# A minibinder interface with an ArsR-family regulator

The target was an ArsR-family transcriptional regulator from Actinomycetes.

Target sequence: MSEALPHPAVGLDDVTHQRVRLGVLVMLAEIPECAFSTLRTELQLTDGNLNRHIQVLVDAGLVSLNKGYAGNRPRTWVKLTREGRRALRAELSALEQLTARLKAANLDELSP

Starting binder sequence: SKARDELVKSLEELIKLLREADGGDPEILDRIRKRAEKIITDIKKLMQEIRREMPGNTDVLDILAAQLEYVELILDFIKIFAAVMARKANQ

The two are predicted to dock like this:
């Protein structure tokens, strides 16, 4: 069962056009490898909620996980994949397409 | 219309800034924030004008509503990301 589309007038991707998941992608574009705990704290989520969203992104191939250690503590690192970078650029492309449609729209009847 | 044309230009510049953002540069992030805040204001104003003067033009209102949601999401994120970068710089 697919998730509901946010706007029928634009082709927004349900995997990336969700507040939490877009937030993860944007953070990883600027911080290429980020601890799971850092993402949880900055996005103000529970472990379960963030894990659910990360798993959707992993299943879509947009992020990857690296399990290792920081000192003696186990730690999970989240990394943006090449496909994730492409998906983020596609979000910008969707905004560009909306902007082009606005540019083409006939608003001649509006008062100056 | 001038309002539409200026909004289009502002949106195009926001997209350019988003593509050029790197490493959490606070000046770039601040320019994105300011641009997004202005775009949100301008979208809302244009939507009000269209509702008053062209009430049957639901297609353009739908485009503007989608753009408003998008830019509000970007603004929320830029504020969070800027706070994260400021904390890291102080450590």
């Amino acid at each position: 069962m697919s998730e509901a589309l946010p706007h029928p007038a634009v082709g927004l991707d349900d995997v990336t056009h969700q507040r939490v998941r877009l937030g993860v992608l944007v953070m990883l574009a600027e911080i290429p490898e980020c601890a799971f705990s850092t993402l949880r704290t900055e996005l103000q989520l529970t472990d379960g909620n963030l894990n659910r969203h990360i798993q959707v992104l992993v299943d879509a191939g947009l992020v990857s996980l690296n399990k290792g250690y920081a000192g003696n503590r186990p730690r999970t690192w989240v990394k943006l994949t090449r496909e994730g970078r492409r998906a983020l650029r596609a979000e910008l492309s969707a905004l560009e397409q909306l902007t082009a449609r606005l540019k083409a729209a006939n608003l001649d009847e509006l008062s100056p | 219309s001038k309002a539409r044309d200026e909004l289009v230009k502002s949106l195009e510049e926001l997209i350019k800034l988003l593509r050029e953002a790197d490493g959490g540069d606070p000046e770039i992030l601040d320019r994105i924030r300011k641009r997004a805040e202005k775009i949100i204001t301008d979208i809302k104003k244009l939507m009000q004008e269209i509702r008053r003067e062209m009430p049957g033009n639901t297609d353009v209102l739908d485009i503007l509503a989608a753009q408003l949601e998008y830019v509000e999401l970007i603004l929320d994120f830029i504020k969070i990301f800027a706070a994260v970068m400021a904390r890291k710089a102080n450590q």

All structures and binding outcomes here were predicted by computation, and none was measured.

## Hydrophobic contacts of binder helices 3 and 1

The first candidate carried F81->I in binder helix 3, where phenylalanine lay against target E30. Its predicted affinity was higher than that of the starting design, and it became the incumbent, the design on which further swaps were made. Isoleucine added target V26, while nearby binder residues reached target V26, M27 and I31. The smaller side chain probably let the helix settle onto this hydrophobic patch.

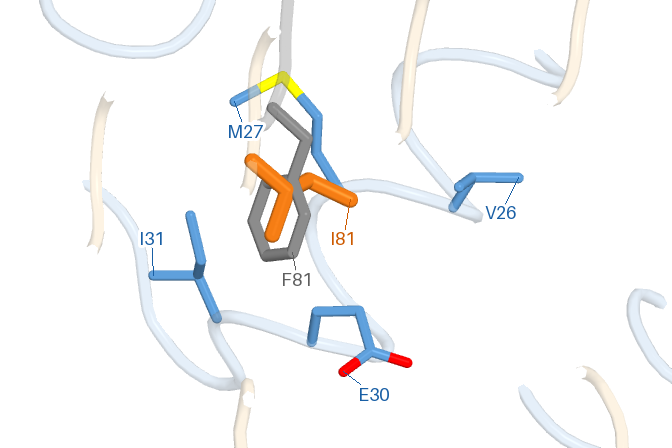
F81->I near target V26, M27, E30 and I31, with the old side chain gray, the new one orange and target residues blue. In every panel, a dashed line is a polar contact in that particular model; the description keeps to bonds found in a majority of the models.

I15->V shortened a helix 1 residue resting on target L95 and E96. Engineered into the incumbent, it roughly preserved predicted binding and was not kept. Valine reached the same partners, suggesting that the extra carbon mattered little.

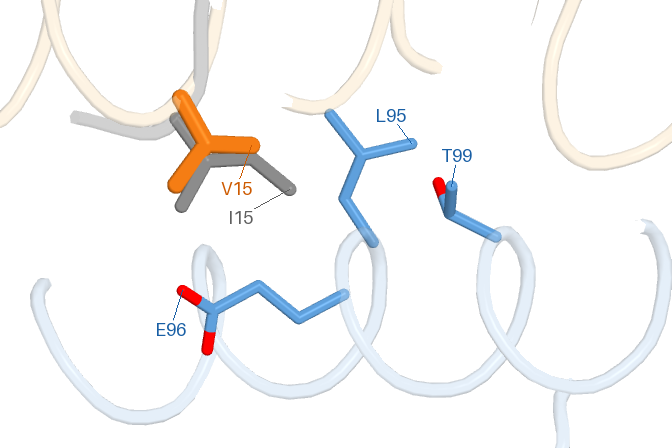
I15->V beside target L95, E96 and T99.

## The target's C-terminal helix and tail

E49->K/A66->T changed a helix 2 glutamate that grazed target L110 and a helix 3 alanine on target L98. Under these swaps, modelled binding was better, and both were carried forward. Lysine lay along target L110 and S111 and hydrogen-bonded to the backbone of S111 and P112, while threonine added target P8. A firmer hold on either end of the target chain could explain the gain.

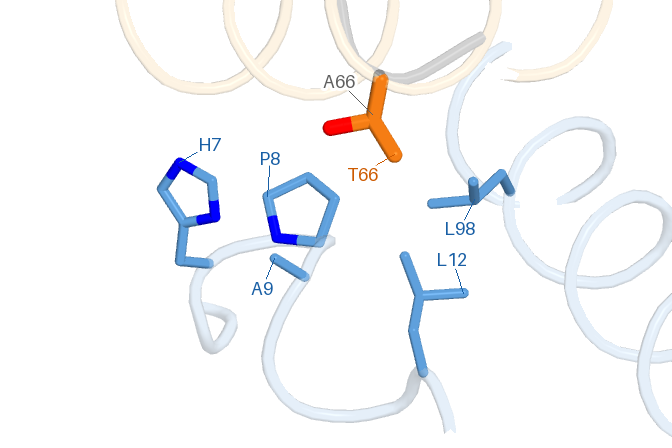
A66->T among target H7, P8, L12 and L98.

Next came R4->M/G23->Y/Q67->W. Binder R4, in helix 1, had hydrogen-bonded to the backbone of target L102, K103 and A105. The binder's loop G23 had bonded to target E30, and its helix 3 Q67 to target T99. With these swaps installed, the candidate was predicted to be a far inferior binder. The hydrogen bonds from positions 4 and 23 vanished, though tryptophan kept the one to T99. Lost bonds or added bulk may have been responsible.

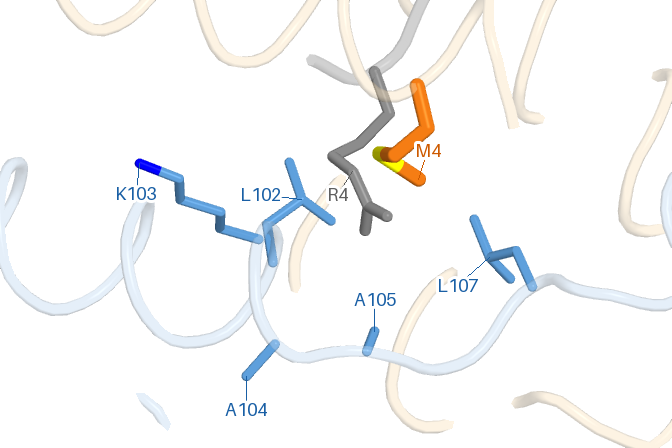
R4->M near target L102, K103, A105 and L107.

L7->F/E53->L altered a helix 1 leucine on target L102 and a helix 2 glutamate hydrogen-bonded to target S111. Introducing the pair decreased computed affinity. Phenylalanine still met L102, but binder R4 lost its hold there, and the new leucine touched target L110 without bonding to S111. Crowding and a looser tail were both plausible causes.

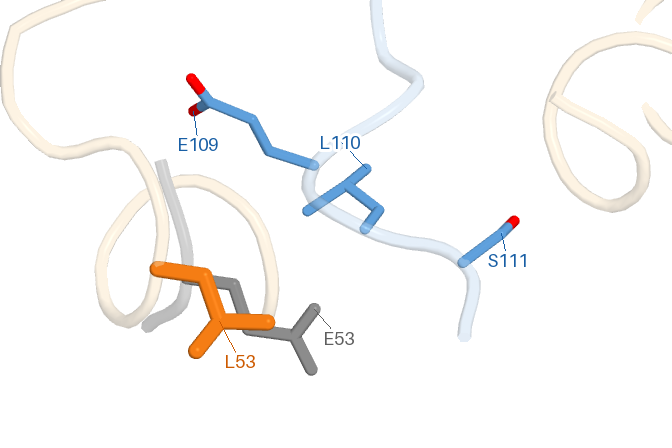
E53->L beside target E109, L110 and S111.

R4->D/V8->L/I63->N/D76->S replaced two helix 1 residues on target L102 and K103, a helix 3 isoleucine on target P8 and R101, and an aspartate paired with target R19. The predicted affinity trailed the incumbent's by a wide margin. Position 4 lost its backbone bonds and position 76 its salt bridge, although leucine kept valine's partners and asparagine bonded to the backbone of target L98. No single swap could be blamed.

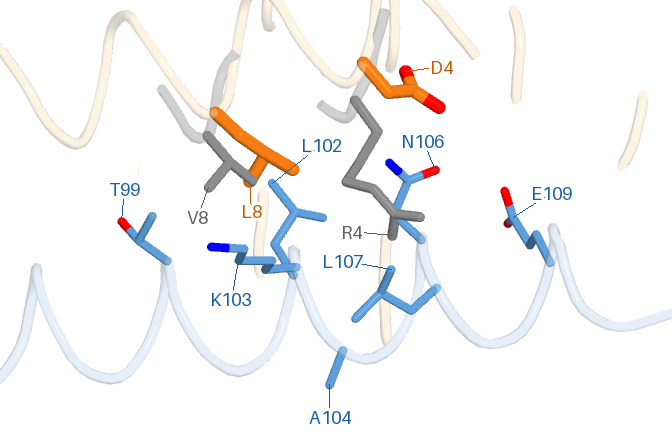
R4->D/V8->L near target L102, K103, N106 and L107.

L18->Y/R19->E/K49->R changed helix 1's contact with target L92, its salt bridge to target E96, and the lysine on the target's tail. This candidate's computed affinity was much lower than the incumbent's. Tyrosine stayed on L92, but binder E19 now faced the like charge of E96, and arginine missed the bond to target P112. Repulsion probably contributed.

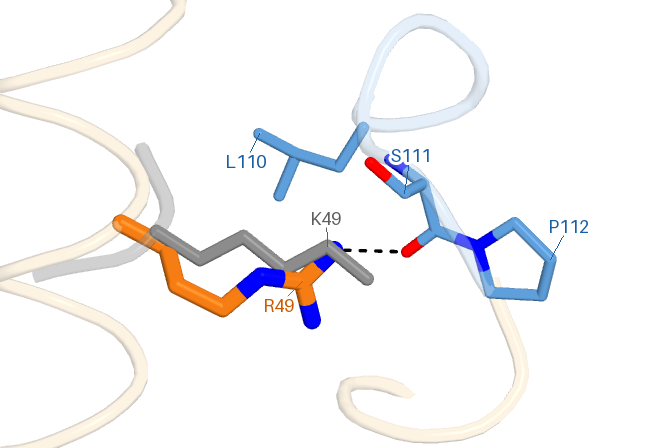
K49->R alongside target L110, S111 and P112.

E53->N/I80->Y replaced the glutamate bonded to target S111 and a helix 3 isoleucine on target M27. Engineered into the incumbent, the pair loosened predicted binding. Tyrosine leaned on target E42, asparagine only brushed target L110, and binder K49 lost part of its grip. As with leucine at position 53, the tail's hydrogen bonds were disrupted, a possible common cause.

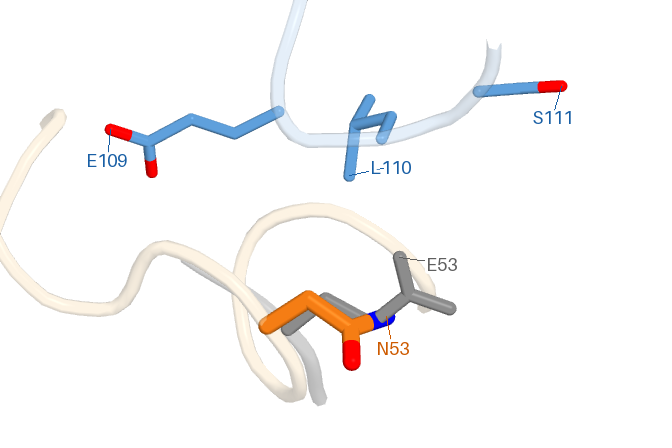
E53->N beside target E109, L110 and S111.

E12->R/K49->Q changed a helix 1 glutamate that skimmed target T99 and K103, together with the lysine on the tail. Under these swaps, expected binding was far worse. The binder could not be placed reliably on the target, so contacts offered no explanation.

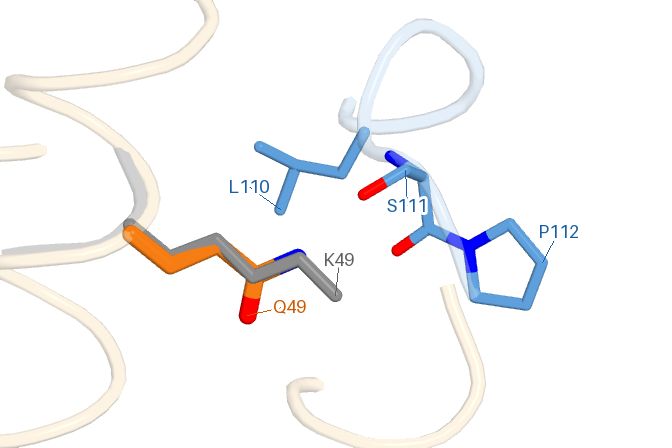
K49->Q, overlaid on the earlier design's pose, with target L110, S111 and P112.

R4->N/Y70->K/V84->W replaced the backbone-binding arginine and two helix 3 residues, a tyrosine on target H17, E91 and L95 and a valine on target I31 and E42. With these installed, the candidate was predicted to be a superior binder and became the incumbent. Asparagine kept only the backbone bond to target L102, and tryptophan added target T38. Lysine formed a salt bridge with E91 and lay across target L95 and L98. Its charged tip and hydrocarbon stem seemed well suited to that mixed surface, though its share of the gain was not isolated.

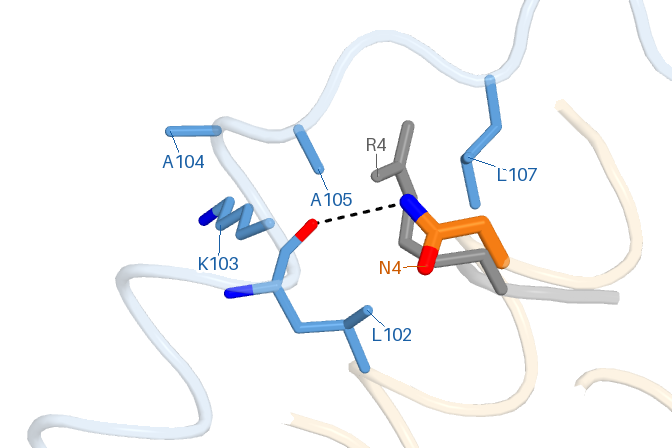
R4->N near target L102, K103, A105 and L107.

V8->Q/L11->H changed helix 1 residues lying against target L102, K103 and T99. Introducing them sharply decreased predicted affinity, and no dependable model of the complex emerged. Polar groups were perhaps costly to bury where aliphatic side chains had fitted.

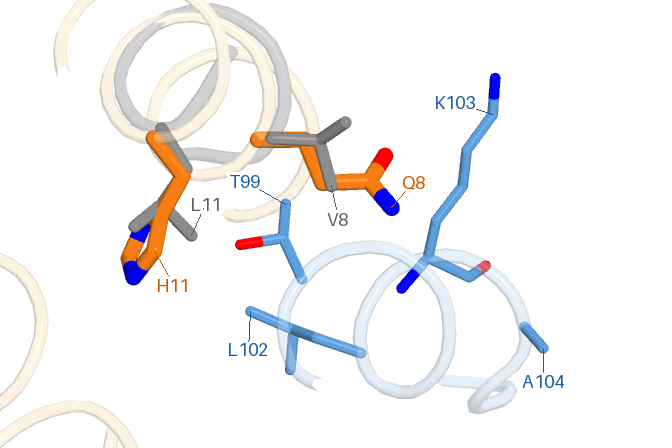
V8->Q/L11->H facing target T99, L102 and K103.

## Binder helix 3 on the target's R19 to L43 surface

N4->R/A21->L/L73->G/F77->G changed the asparagine on target L102, a loop alanine near target E30, and two helix 3 residues covering target R19, L22, G23, V26 and L43. The computed affinity exceeded the incumbent's, and all four swaps were kept. Arginine regained its backbone bonds, leucine rested on E30, and binder E69 bonded to the backbone of target R19. The glycines made little contact. Removing bulk may have let the helix approach more closely, but the other swaps could equally have supplied the gain.

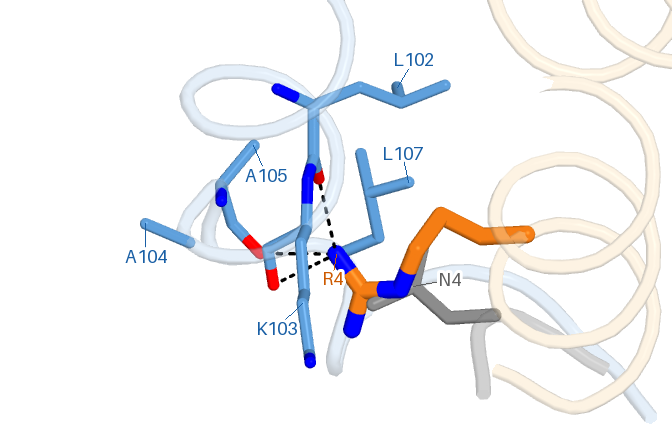
N4->R near target L102, K103, A105 and L107.

E72->Y/I80->Y replaced a helix 3 glutamate paired with target R19 and the isoleucine now on target M27, E42 and L43. Predicted affinity was similar to the incumbent's, and neither swap was kept. Both tyrosines retained the old partners, so packing perhaps compensated for the lost salt bridge.

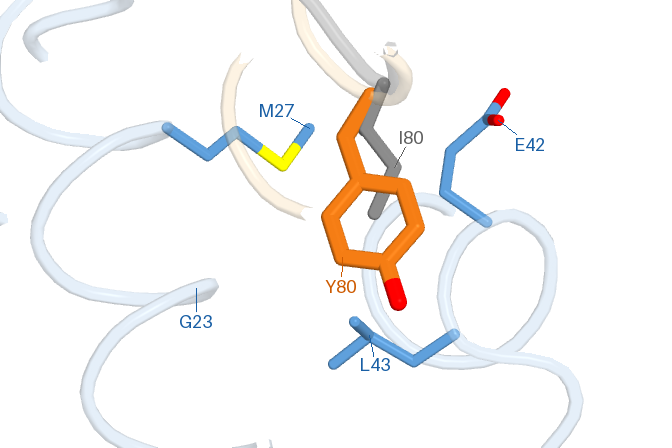
I80->Y among target G23, M27, E42 and L43.

I80->G/W84->V trimmed that same isoleucine and the tryptophan on target I31. Engineered into the incumbent, the pair tightened modelled binding and was carried forward. Glycine scarcely reached the target and valine held I31, while binder E69 gained contact with target H17, and binder A83 with target E42. Smaller side chains may have seated helix 3 better along its length.

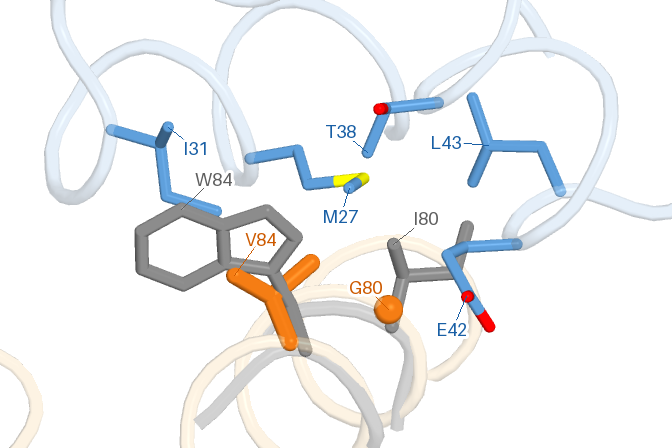
I80->G/W84->V facing target M27, I31, T38, E42 and L43.

## Polar contacts across the interface

R19->H replaced the binder arginine paired with target E96. Under this swap, predicted binding was essentially unaffected, and the incumbent stayed. Histidine made no lasting contact, so the salt bridge appeared dispensable. If the earlier glutamate did harm here, repulsion was the likelier reason.

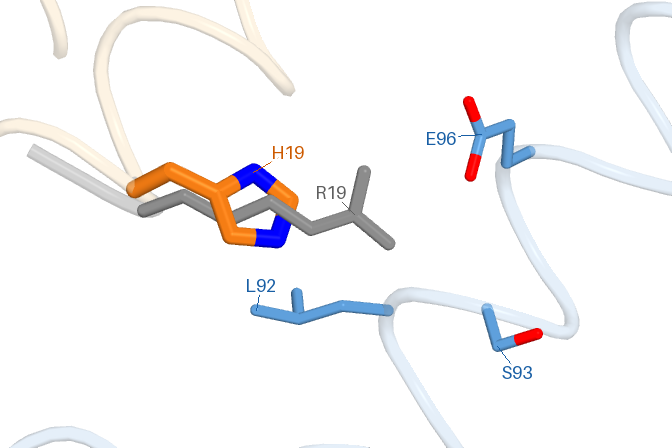
Binder R19->H near target L92, S93 and E96.

R4->A/K49->Q/T66->A/G77->A changed the two basic residues bonded to the target's C-terminal backbone, a threonine on target H17 and L98, and a glycine near target G23, V26 and M27. With these installed, the candidate was predicted to be a roughly equivalent binder and was not adopted. Binder A4 lost the backbone bonds, glutamine kept the one to target S111, and binder A77 pressed against the glycine's neighbours. That packing may have offset the losses, or the lost bonds may have mattered little.

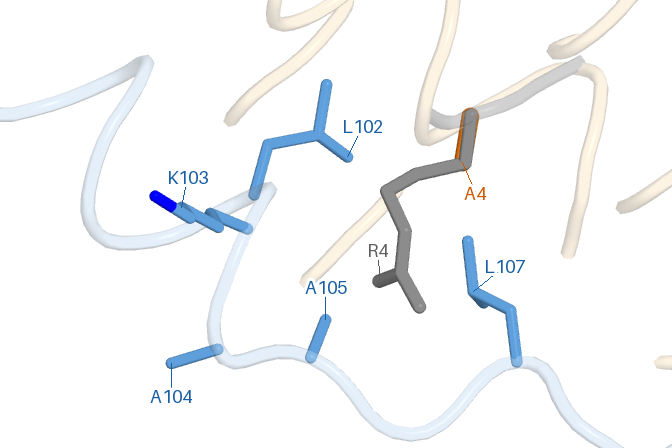
R4->A near target L102, K103, A105 and L107.

D22->R/T66->A replaced a loop aspartate close to the like-charged target E30, and again the threonine on target H17 and L98. Introducing them left computed affinity about unchanged, and the incumbent stood. Arginine hardly reached E30, and alanine kept only L98. Any repulsion at this loop was probably mild.

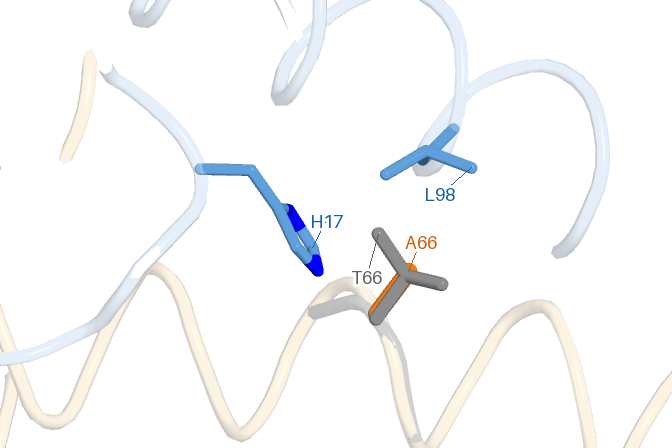
T66->A beside target H17 and L98.

K49->R/Q67->I changed the lysine on the tail and the glutamine bonded to target T99. The predicted affinity roughly equalled the incumbent's, and the pair was set aside. Arginine kept the backbone bond to target S111, and isoleucine lay on target L95 and L98 without bonding to T99. Packing by a medium-sized side chain seemed sufficient at position 67.

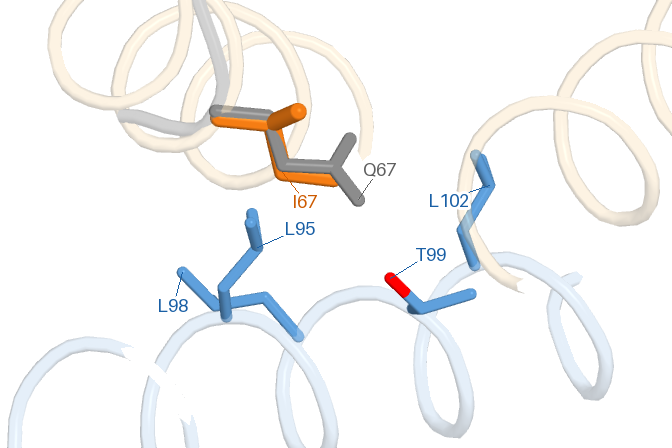
Q67->I among target L95, L98, T99 and L102.

R4->V/T41->I/G73->A changed the backbone-binding arginine, a helix 2 threonine with no stable target partner, and a glycine skimming target R19, L22 and G23. Predicted affinity was similar to the incumbent's, and none was kept. Valine touched target L102 and L107, and isoleucine stayed out of contact. Alanine met target R19 and L22, but binder E69 and I74 lost their contacts there, possibly an even trade.

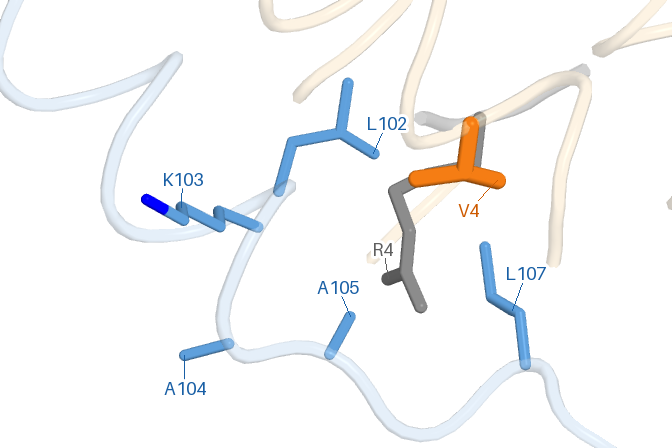
R4->V near target L102, K103, A105 and L107.

## The whole interface

The best design overall carried A21->L/E49->K/A66->T/Y70->K/L73->G/F77->G/I80->G/F81->I. It was predicted to bind far better than the start, and its interface was modelled with confidence.

Final binder sequence: SKARDELVKSLEELIKLLRELDGGDPEILDRIRKRAEKIITDIKKLMQKIRREMPGNTDVLDILATQLEKVEGILDGIKGIAAVMARKANQ

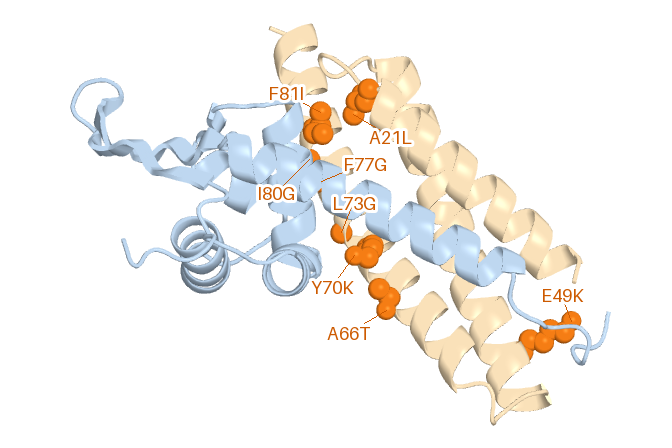
The final complex, with the target pale blue, the binder pale orange and side chains that differ from the start as orange spheres.

The predictions favored aliphatic side chains at binder positions 7, 8, 11, 15 and 18, along the target helix from L92 to K103. Beside them, binder K70 paired with target D13 and E91 while lying on nearby leucines. The target's tail was held by hydrogen bonds from binder E53 and K49, with arginine or glutamine tolerated at 49 in later candidates. Along helix 3, the favored designs had isoleucine at 81, the only gain traced to a single swap, and small residues at 73, 77, 80 and 84. Binder E72 and D76 faced target R19, and binder R87 faced target E42.

Binder R4, R19 and Q67 made conspicuous polar contacts, yet each could be replaced in some candidate without predicted loss. The predictions disfavored candidates with polar residues at 8 and 11, an acid at 4 or 19, aromatic bulk at 7 or 67, or a replacement for E53. Each of these cautions came from combined swaps and remained an inference.